Shaping a nanobody against a bacterial helix-turn-helix regulator

The target, a bacterial helix-turn-helix transcriptional regulator: MIVANTKLLKTERVKRGLSKTDLAKKLGVNHSVIVRVEQAKGTSPRTAKAICDFFNLPFEELFTIVEQPSGR

The starting nanobody: QVQLVESGGGLVQAGGSLRLSCAASGFTISDSQPAWYRQAPGKEREWVAAISSDGGTTRYADSVKGRFTISRDNAKNTVYLQMNSLKPEDTAVYYCNVNRFGESGGFRSYWGQGTQVTVSA

Backbone model:
């Protein structure tokens, strides 16, 4: 499961003057995707890469891979 | 048309300093988060440093922390990398990168041609 460093991500978004809706538009994703990411929900590799590319930061700065809490 | 041009590379002795520049044209860098990357022969390109759009946040790879400083001059539309205490391991082609996002998620990645840095023992 790919989980964001939510403090860093929120800080970088806010410093650019972007709402969650604004960031979602920039990335070409639904607003709910950004909401879930900033709540430390799991996200997809494609979404994580788009966020890293937007902020020009490596994956390890913005995300952590963690074990899922339940087996599916 | 967007163009990034790196300069300031060269041959330097270990322990020396170089300052790289990345001049942007065709867009204003003030809304972007530029980064420096490098690629040594036979290795994959690696991220070195990034700077936020307002310049208030800088990030560095562990291998360069304390030795390299990224900065920007929005009036000159230019990003800099000050490299101090250079080591032979720092030998690489250094690239400036800017990623641009359009209004509806249009993504474009722009890279300069690179500037060679060679650090001799």
């Amino acid at each position: 499961m790919i989980v964001a460093n939510t403090k860093l991500l929120k800080t970088e978004r806010v410093k650019r003057g972007l709402s969650k809706t604004d960031l979602a538009k920039k990335l070409g994703v639904n607003h709910s995707v950004i909401v879930r990411v900033e709540q430390a929900k799991g996200t997809s590799p494609r979404t994580a890469k788009a966020i890293c590319d937007f902020f020009n930061l490596p994956f390890e700065e913005l995300f952590t891979i963690v074990e899922q809490p339940s087996g599916r | 048309q967007v163009q990034l041009v790196e300069s300031g590379g060269g041959l330097v002795q270990a322990g020396g300093s170089l300052r790289l520049s990345c001049a942007a044209s065709g867009f204003t860098i003030s809304d972007s988060q530029p980064a420096w990357y490098r690629q040594a022969p036979g290795k994959e390109r690696e991220w070195v440093a990034a700077i936020s759009s307002d310049g208030g946040t800088t990030r560095y790879a562990d291998s360069v922390k304390g030795r390299f400083t990224i900065s920007r001059d929005n009036a000159k539309n230019t990003v800099y990398l000050q490299m101090n205490s250079l080591k032979p391991e720092d030998t690489a082609v250094y690239y400036c990168n800017v990623n641009r996002f359009g209004e509806s998620g249009g993504f474009r990645s722009y890279w300069g041609q690179g500037t060679q840095v060679t650090v001799s023992a």

The site centers on the target's loop residues N56, L57 and P58, flanked by helical residues including K15, R16, L27, D53, F54 and E61. The binder initially hydrogen-bonds to N56 through Q33, Y37, W47 and N97. Numbering is sequential along each chain, with no antibody scheme. All structures and binding effects here are computed, not measured.

The first step swaps A to P at position 35 and F to Y at position 101, giving a far weaker predicted hit than the starting design. Binder A35 rests against target N56, and F101 against K26, L27, D53 and F54. The variant has no reliable pose, and either swap could be responsible.

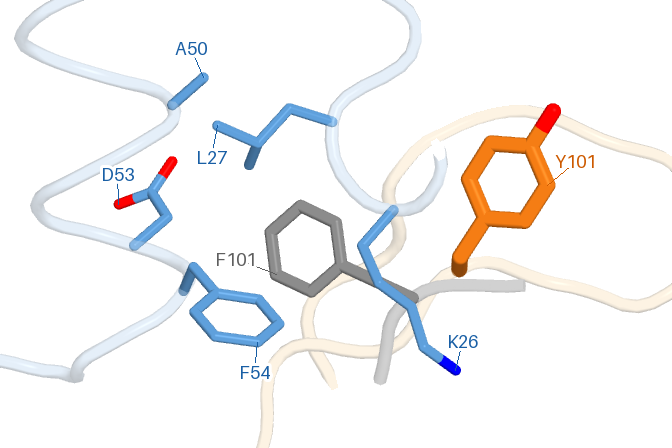
F to Y at position 101, overlaid on the earlier pose near target L27, D53 and F54, with the old side chain gray, the new one orange and target residues blue. Here and below, any dashes link polar atoms that lie close in one sampled model; only those that persist from model to model count as bonds in the text.

With N to D at position 99, predicted affinity is much lower. This CDR3 asparagine hydrogen-bonds to the backbone of target D53. Aspartate cannot donate such a bond and brings like charges together, which may explain why no dependable pose emerges.

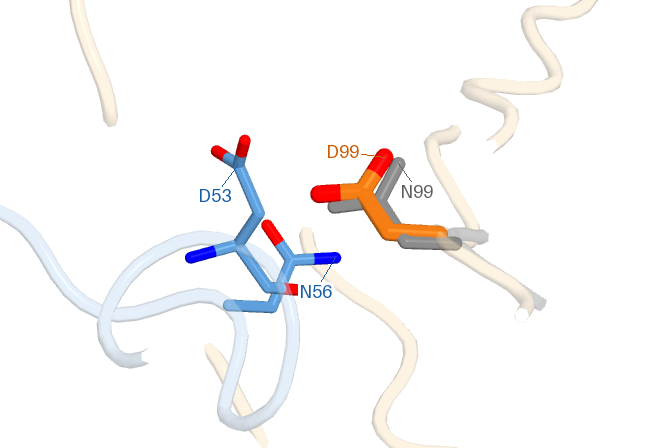
N to D at position 99, overlaid on the earlier pose beside target D53 and N56.

Swapping S to A at position 52 yields a binder predicted to grip about as firmly. Neither residue keeps a steady hold on the target from this CDR2 position, and serine stays.

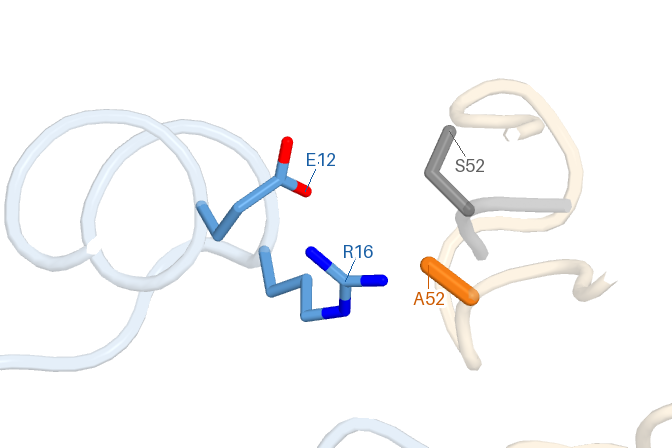
S to A at position 52, with target E12 and R16.

Predicted binding improves under Q to N at position 33 with G to Y at position 105, and this becomes the current lead. In CDR1, the shorter amide keeps the hydrogen bonds to target R16 and N56, trades a backbone bond with F55 for one with F54, and packs against F55. In CDR3, G105 only grazes the target and Y105 makes no lasting contact. The contacts point toward N33, but neither swap is tested alone.

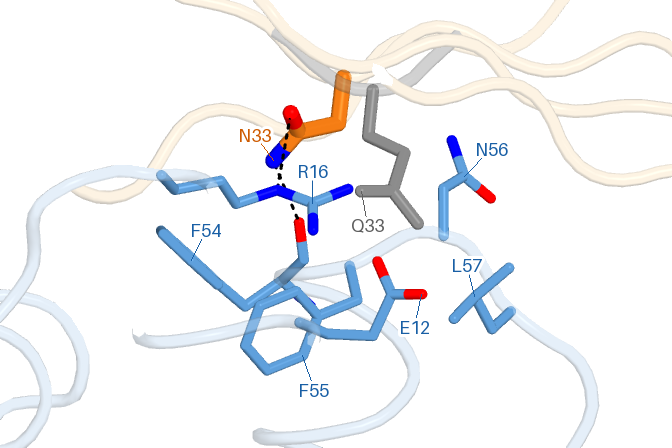
Q to N at position 33, with target R16, F54, F55 and N56.

In the variant with R to V at position 59, the modelled association is far weaker than in the current lead. This CDR2 arginine lies against target L57 and forms a salt bridge with E61. Valine has neither its reach nor its charge, and no convincing pose is found.

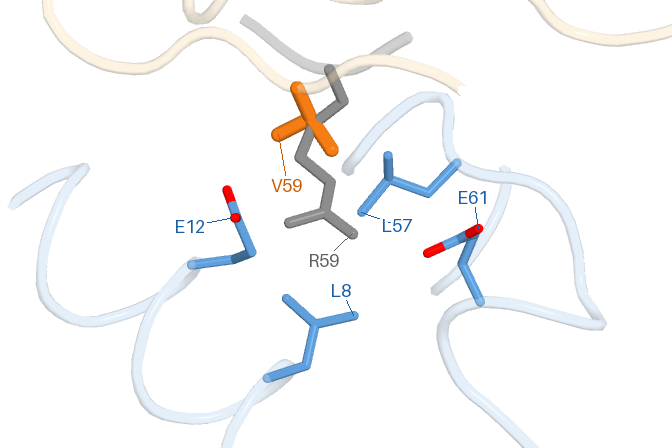
R to V at position 59, with target L57 and E61.

The binder with P to F at position 34 and N to S at position 99 is a far weaker predicted hit, with no settled pose. Binder P34 only brushes target N56. Serine may be too short to reach the D53 backbone as N99 does, though the bulky phenylalanine could also disturb CDR1.

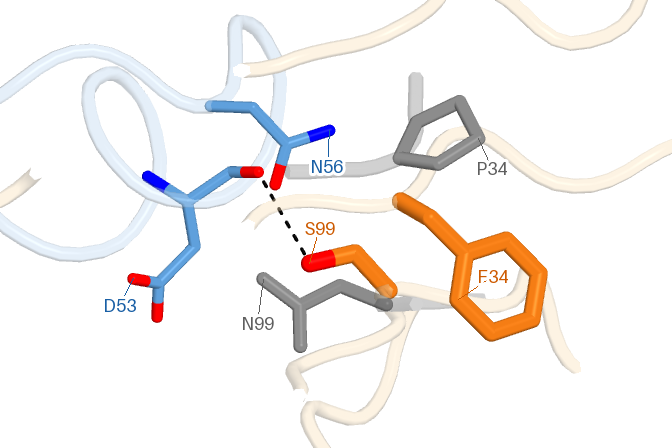
N to S at position 99 and P to F at position 34, with target D53 and N56.

The models suggest that F to K at position 101 raises affinity, making a new lead. Of the phenylalanine's partners, lysine keeps only target L27, and binder N33 loses its bond to R16. However, binder Y105 now packs against target R46, and F107 against L27 and A50. Removing one ring may let the other CDR3 rings settle onto the target.

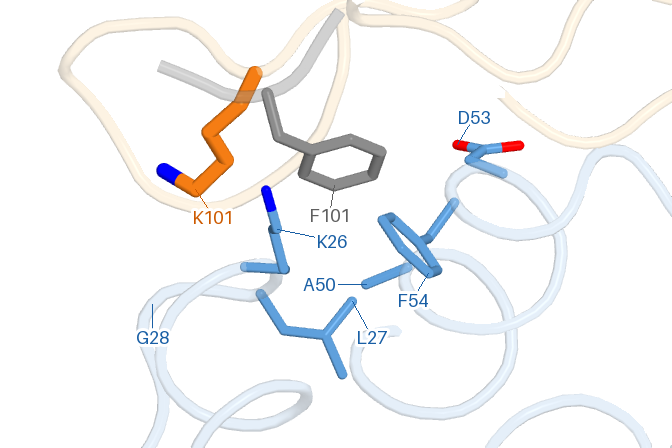
F to K at position 101, with target K26, L27, D53 and F54.

Swapping N to V at position 99 and Y to G at position 105 yields a binder expected to grip far less firmly. Valine cannot make the side-chain bond to target D53. Glycine removes a ring that now lies against target V29 and R46 and hydrogen-bonds to the R46 backbone. Either loss might explain the lack of a reliable pose.

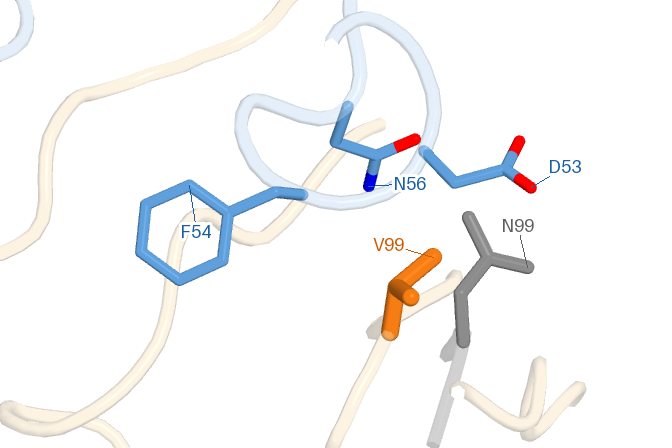
N to V at position 99, with target D53, F54 and N56.

Predicted binding is severely impaired under N to D at position 99 with Y to V at position 105, and the pose is uncertain. Aspartate was already damaging by itself in the starting design, so this step says little about whether valine can replace tyrosine against target V29 and R46.

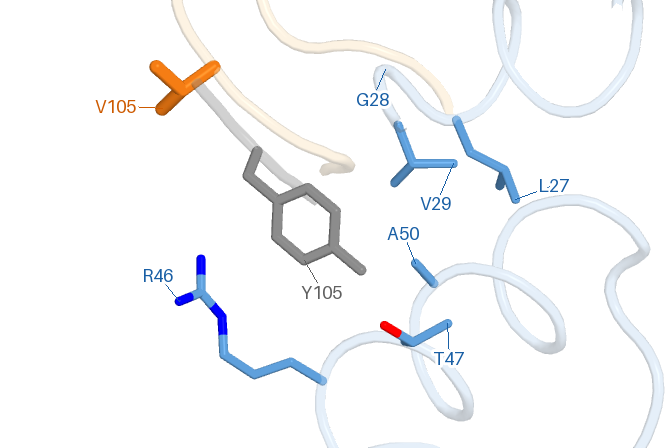
Y to V at position 105, overlaid on the earlier pose near target V29, R46 and A50.

With P to A at position 34 and A to T at position 50, the modelled association is stronger, and both swaps enter the current lead. Binder A34 skims target N56 much as proline does. In CDR2, where alanine hardly reaches the target, T50 hydrogen-bonds to the N56 backbone and packs against N56 and L57. Binder N33 regains its bond to R16 and W47 meets E61, while Y37 and W47 lose their bonds to N56 and R59 loses a salt bridge with target E12. Threonine's hydroxyl and methyl plausibly suit this mixed polar and greasy spot, but A34 may share the credit.

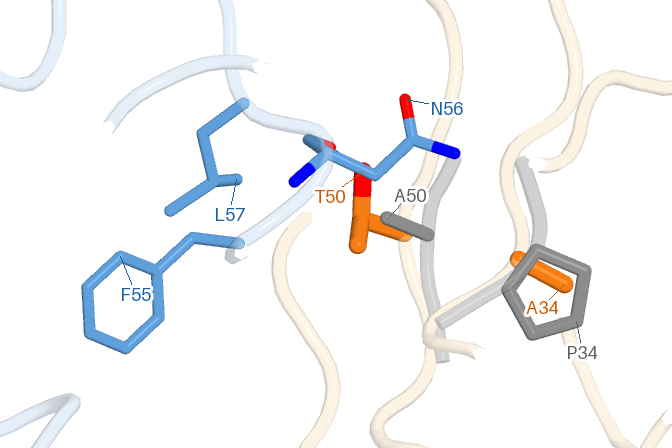
A to T at position 50 and P to A at position 34, with target F55, N56 and L57.

The binder with R to Q at position 59 is a far weaker predicted hit, without a dependable pose. Arginine here lies along target L8, E12 and L57 and pairs with E61. Glutamine is polar but shorter and neutral, so polarity alone seems insufficient.

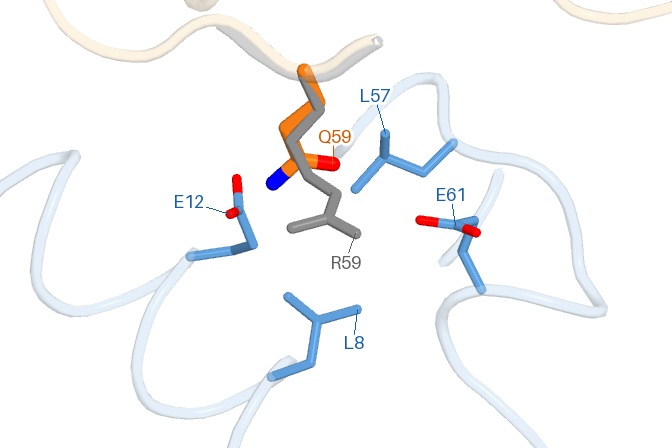
R to Q at position 59, overlaid on the earlier pose among target L8, E12, L57 and E61.

It would seem from the models that A to K at position 34 with N to Y at position 97 leaves affinity much lower. Binder N97 hydrogen-bonds to target N56 through both backbone and side chain, while A34 just grazes it. No clear pose emerges, and either larger residue might crowd this region.

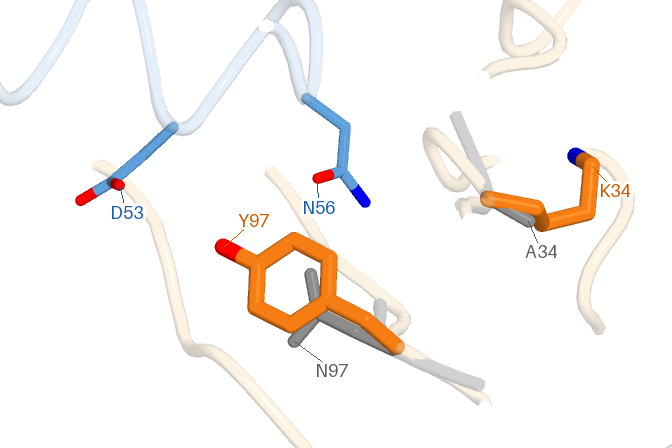
N to Y at position 97 and A to K at position 34, overlaid on the earlier pose near target D53 and N56.

Swapping R to E at position 59 yields a binder predicted to grip far less firmly, again with no trustworthy pose. Glutamate would face the like charges of target E12 and E61. Together with the valine and glutamine results, this suggests a need for a long, positive side chain.

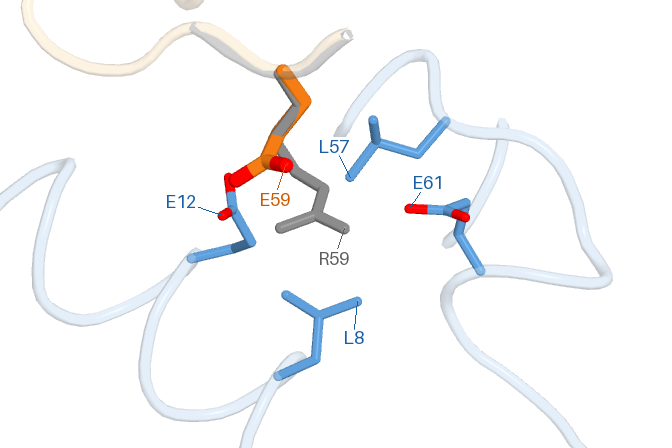
R to E at position 59, overlaid on the earlier pose near target E12 and E61.

Predicted binding is greatly impaired under N to D at position 33 with N to F at position 99. Both asparagines hydrogen-bond to the target's backbone, at F54 and D53 respectively. Neither new side chain can donate such a bond, a possible reason the variant finds no stable pose.

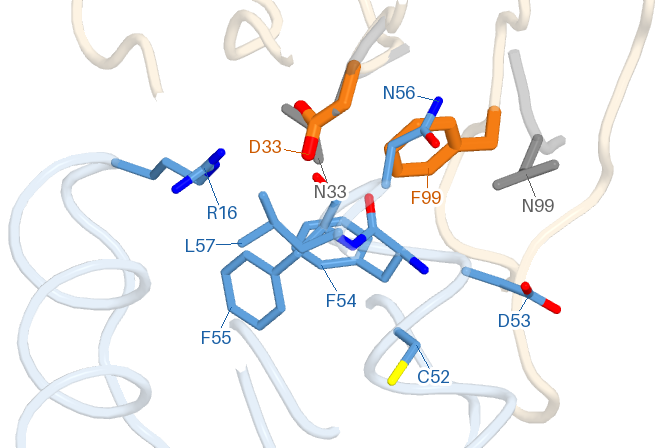
N to D at position 33 and N to F at position 99, overlaid on the earlier pose near target R16, D53 and F54.

In the variant with N to Q at position 33 and T to A at position 50, the modelled association is far weaker and the pose unresolved. Restoring these starting residues removes threonine's hold on target N56 and L57 and lengthens the amide beside F54. The result supports keeping N33 and T50 without separating their contributions.

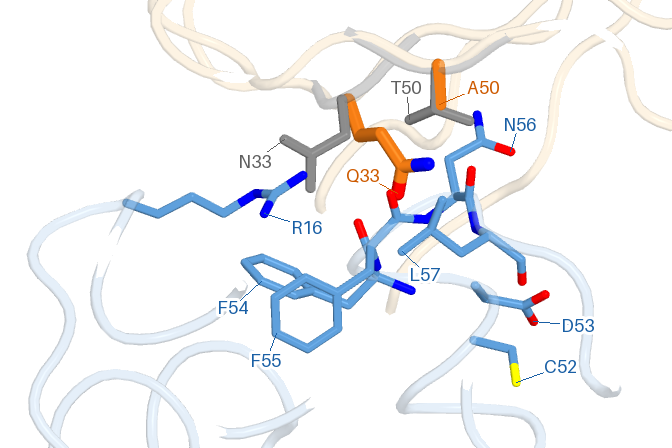
N to Q at position 33 and T to A at position 50, overlaid on the earlier pose near target F54, N56 and L57.

The binder with T to Y at position 57 is a weaker predicted hit than the current lead. In CDR2, threonine rests on target K15, whereas tyrosine spreads over E12, K15 and R16 and hydrogen-bonds to E12. Binder Y37 also regains its bond to N56, and R59 its salt bridge with E12. These added contacts do not explain the decline.

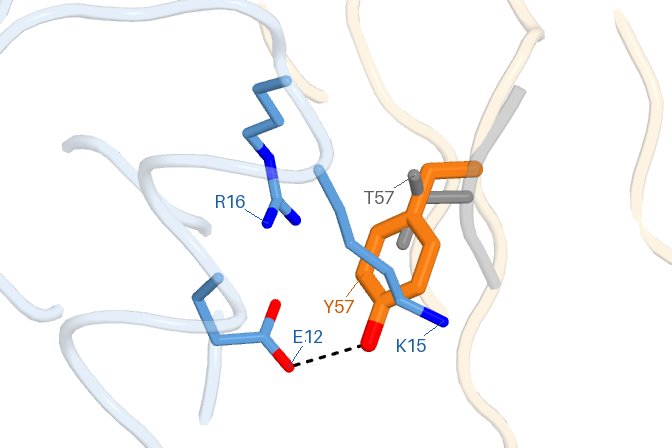
T to Y at position 57, with target E12, K15 and R16.

The best design carries N33, A34, T50, K101 and Y105, and is predicted to bind far better than the start, with a confidently modelled interface: QVQLVESGGGLVQAGGSLRLSCAASGFTISDSNAAWYRQAPGKEREWVATISSDGGTTRYADSVKGRFTISRDNAKNTVYLQMNSLKPEDTAVYYCNVNRKGESYGFRSYWGQGTQVTVSA

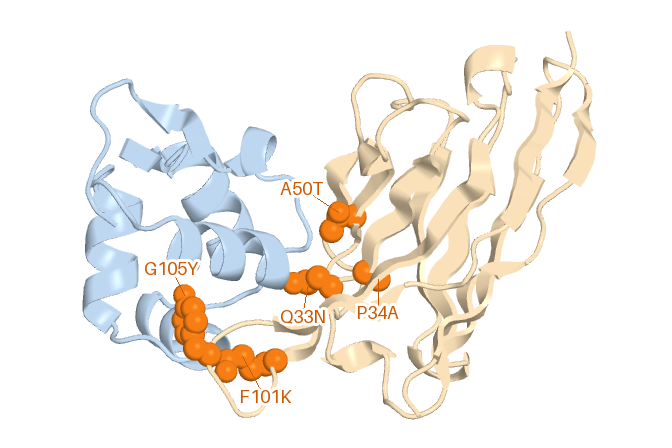
The final complex, with the target pale blue, the binder pale orange and side chains that differ from the start as orange spheres.

The predictions favor compact polar side chains along the target's D53 to L57 stretch: binder N33, T50, N97 and N99, several of which bond to its backbone. They favor arginine at binder position 59, reaching across target L57 to E61. In CDR3 they prefer lysine to phenylalanine at position 101, with the rings of Y105 and F107 covering the target around L27, V29, R46 and A50. Binder position 52 tolerates serine or alanine. They disfavor shorter, neutral or acidic replacements for R59, aspartate at position 99 and tyrosine at position 57. Other replacements at 99, and large residues at 34 or 97, also call for caution, though these fare poorly in paired swaps and are never tested alone.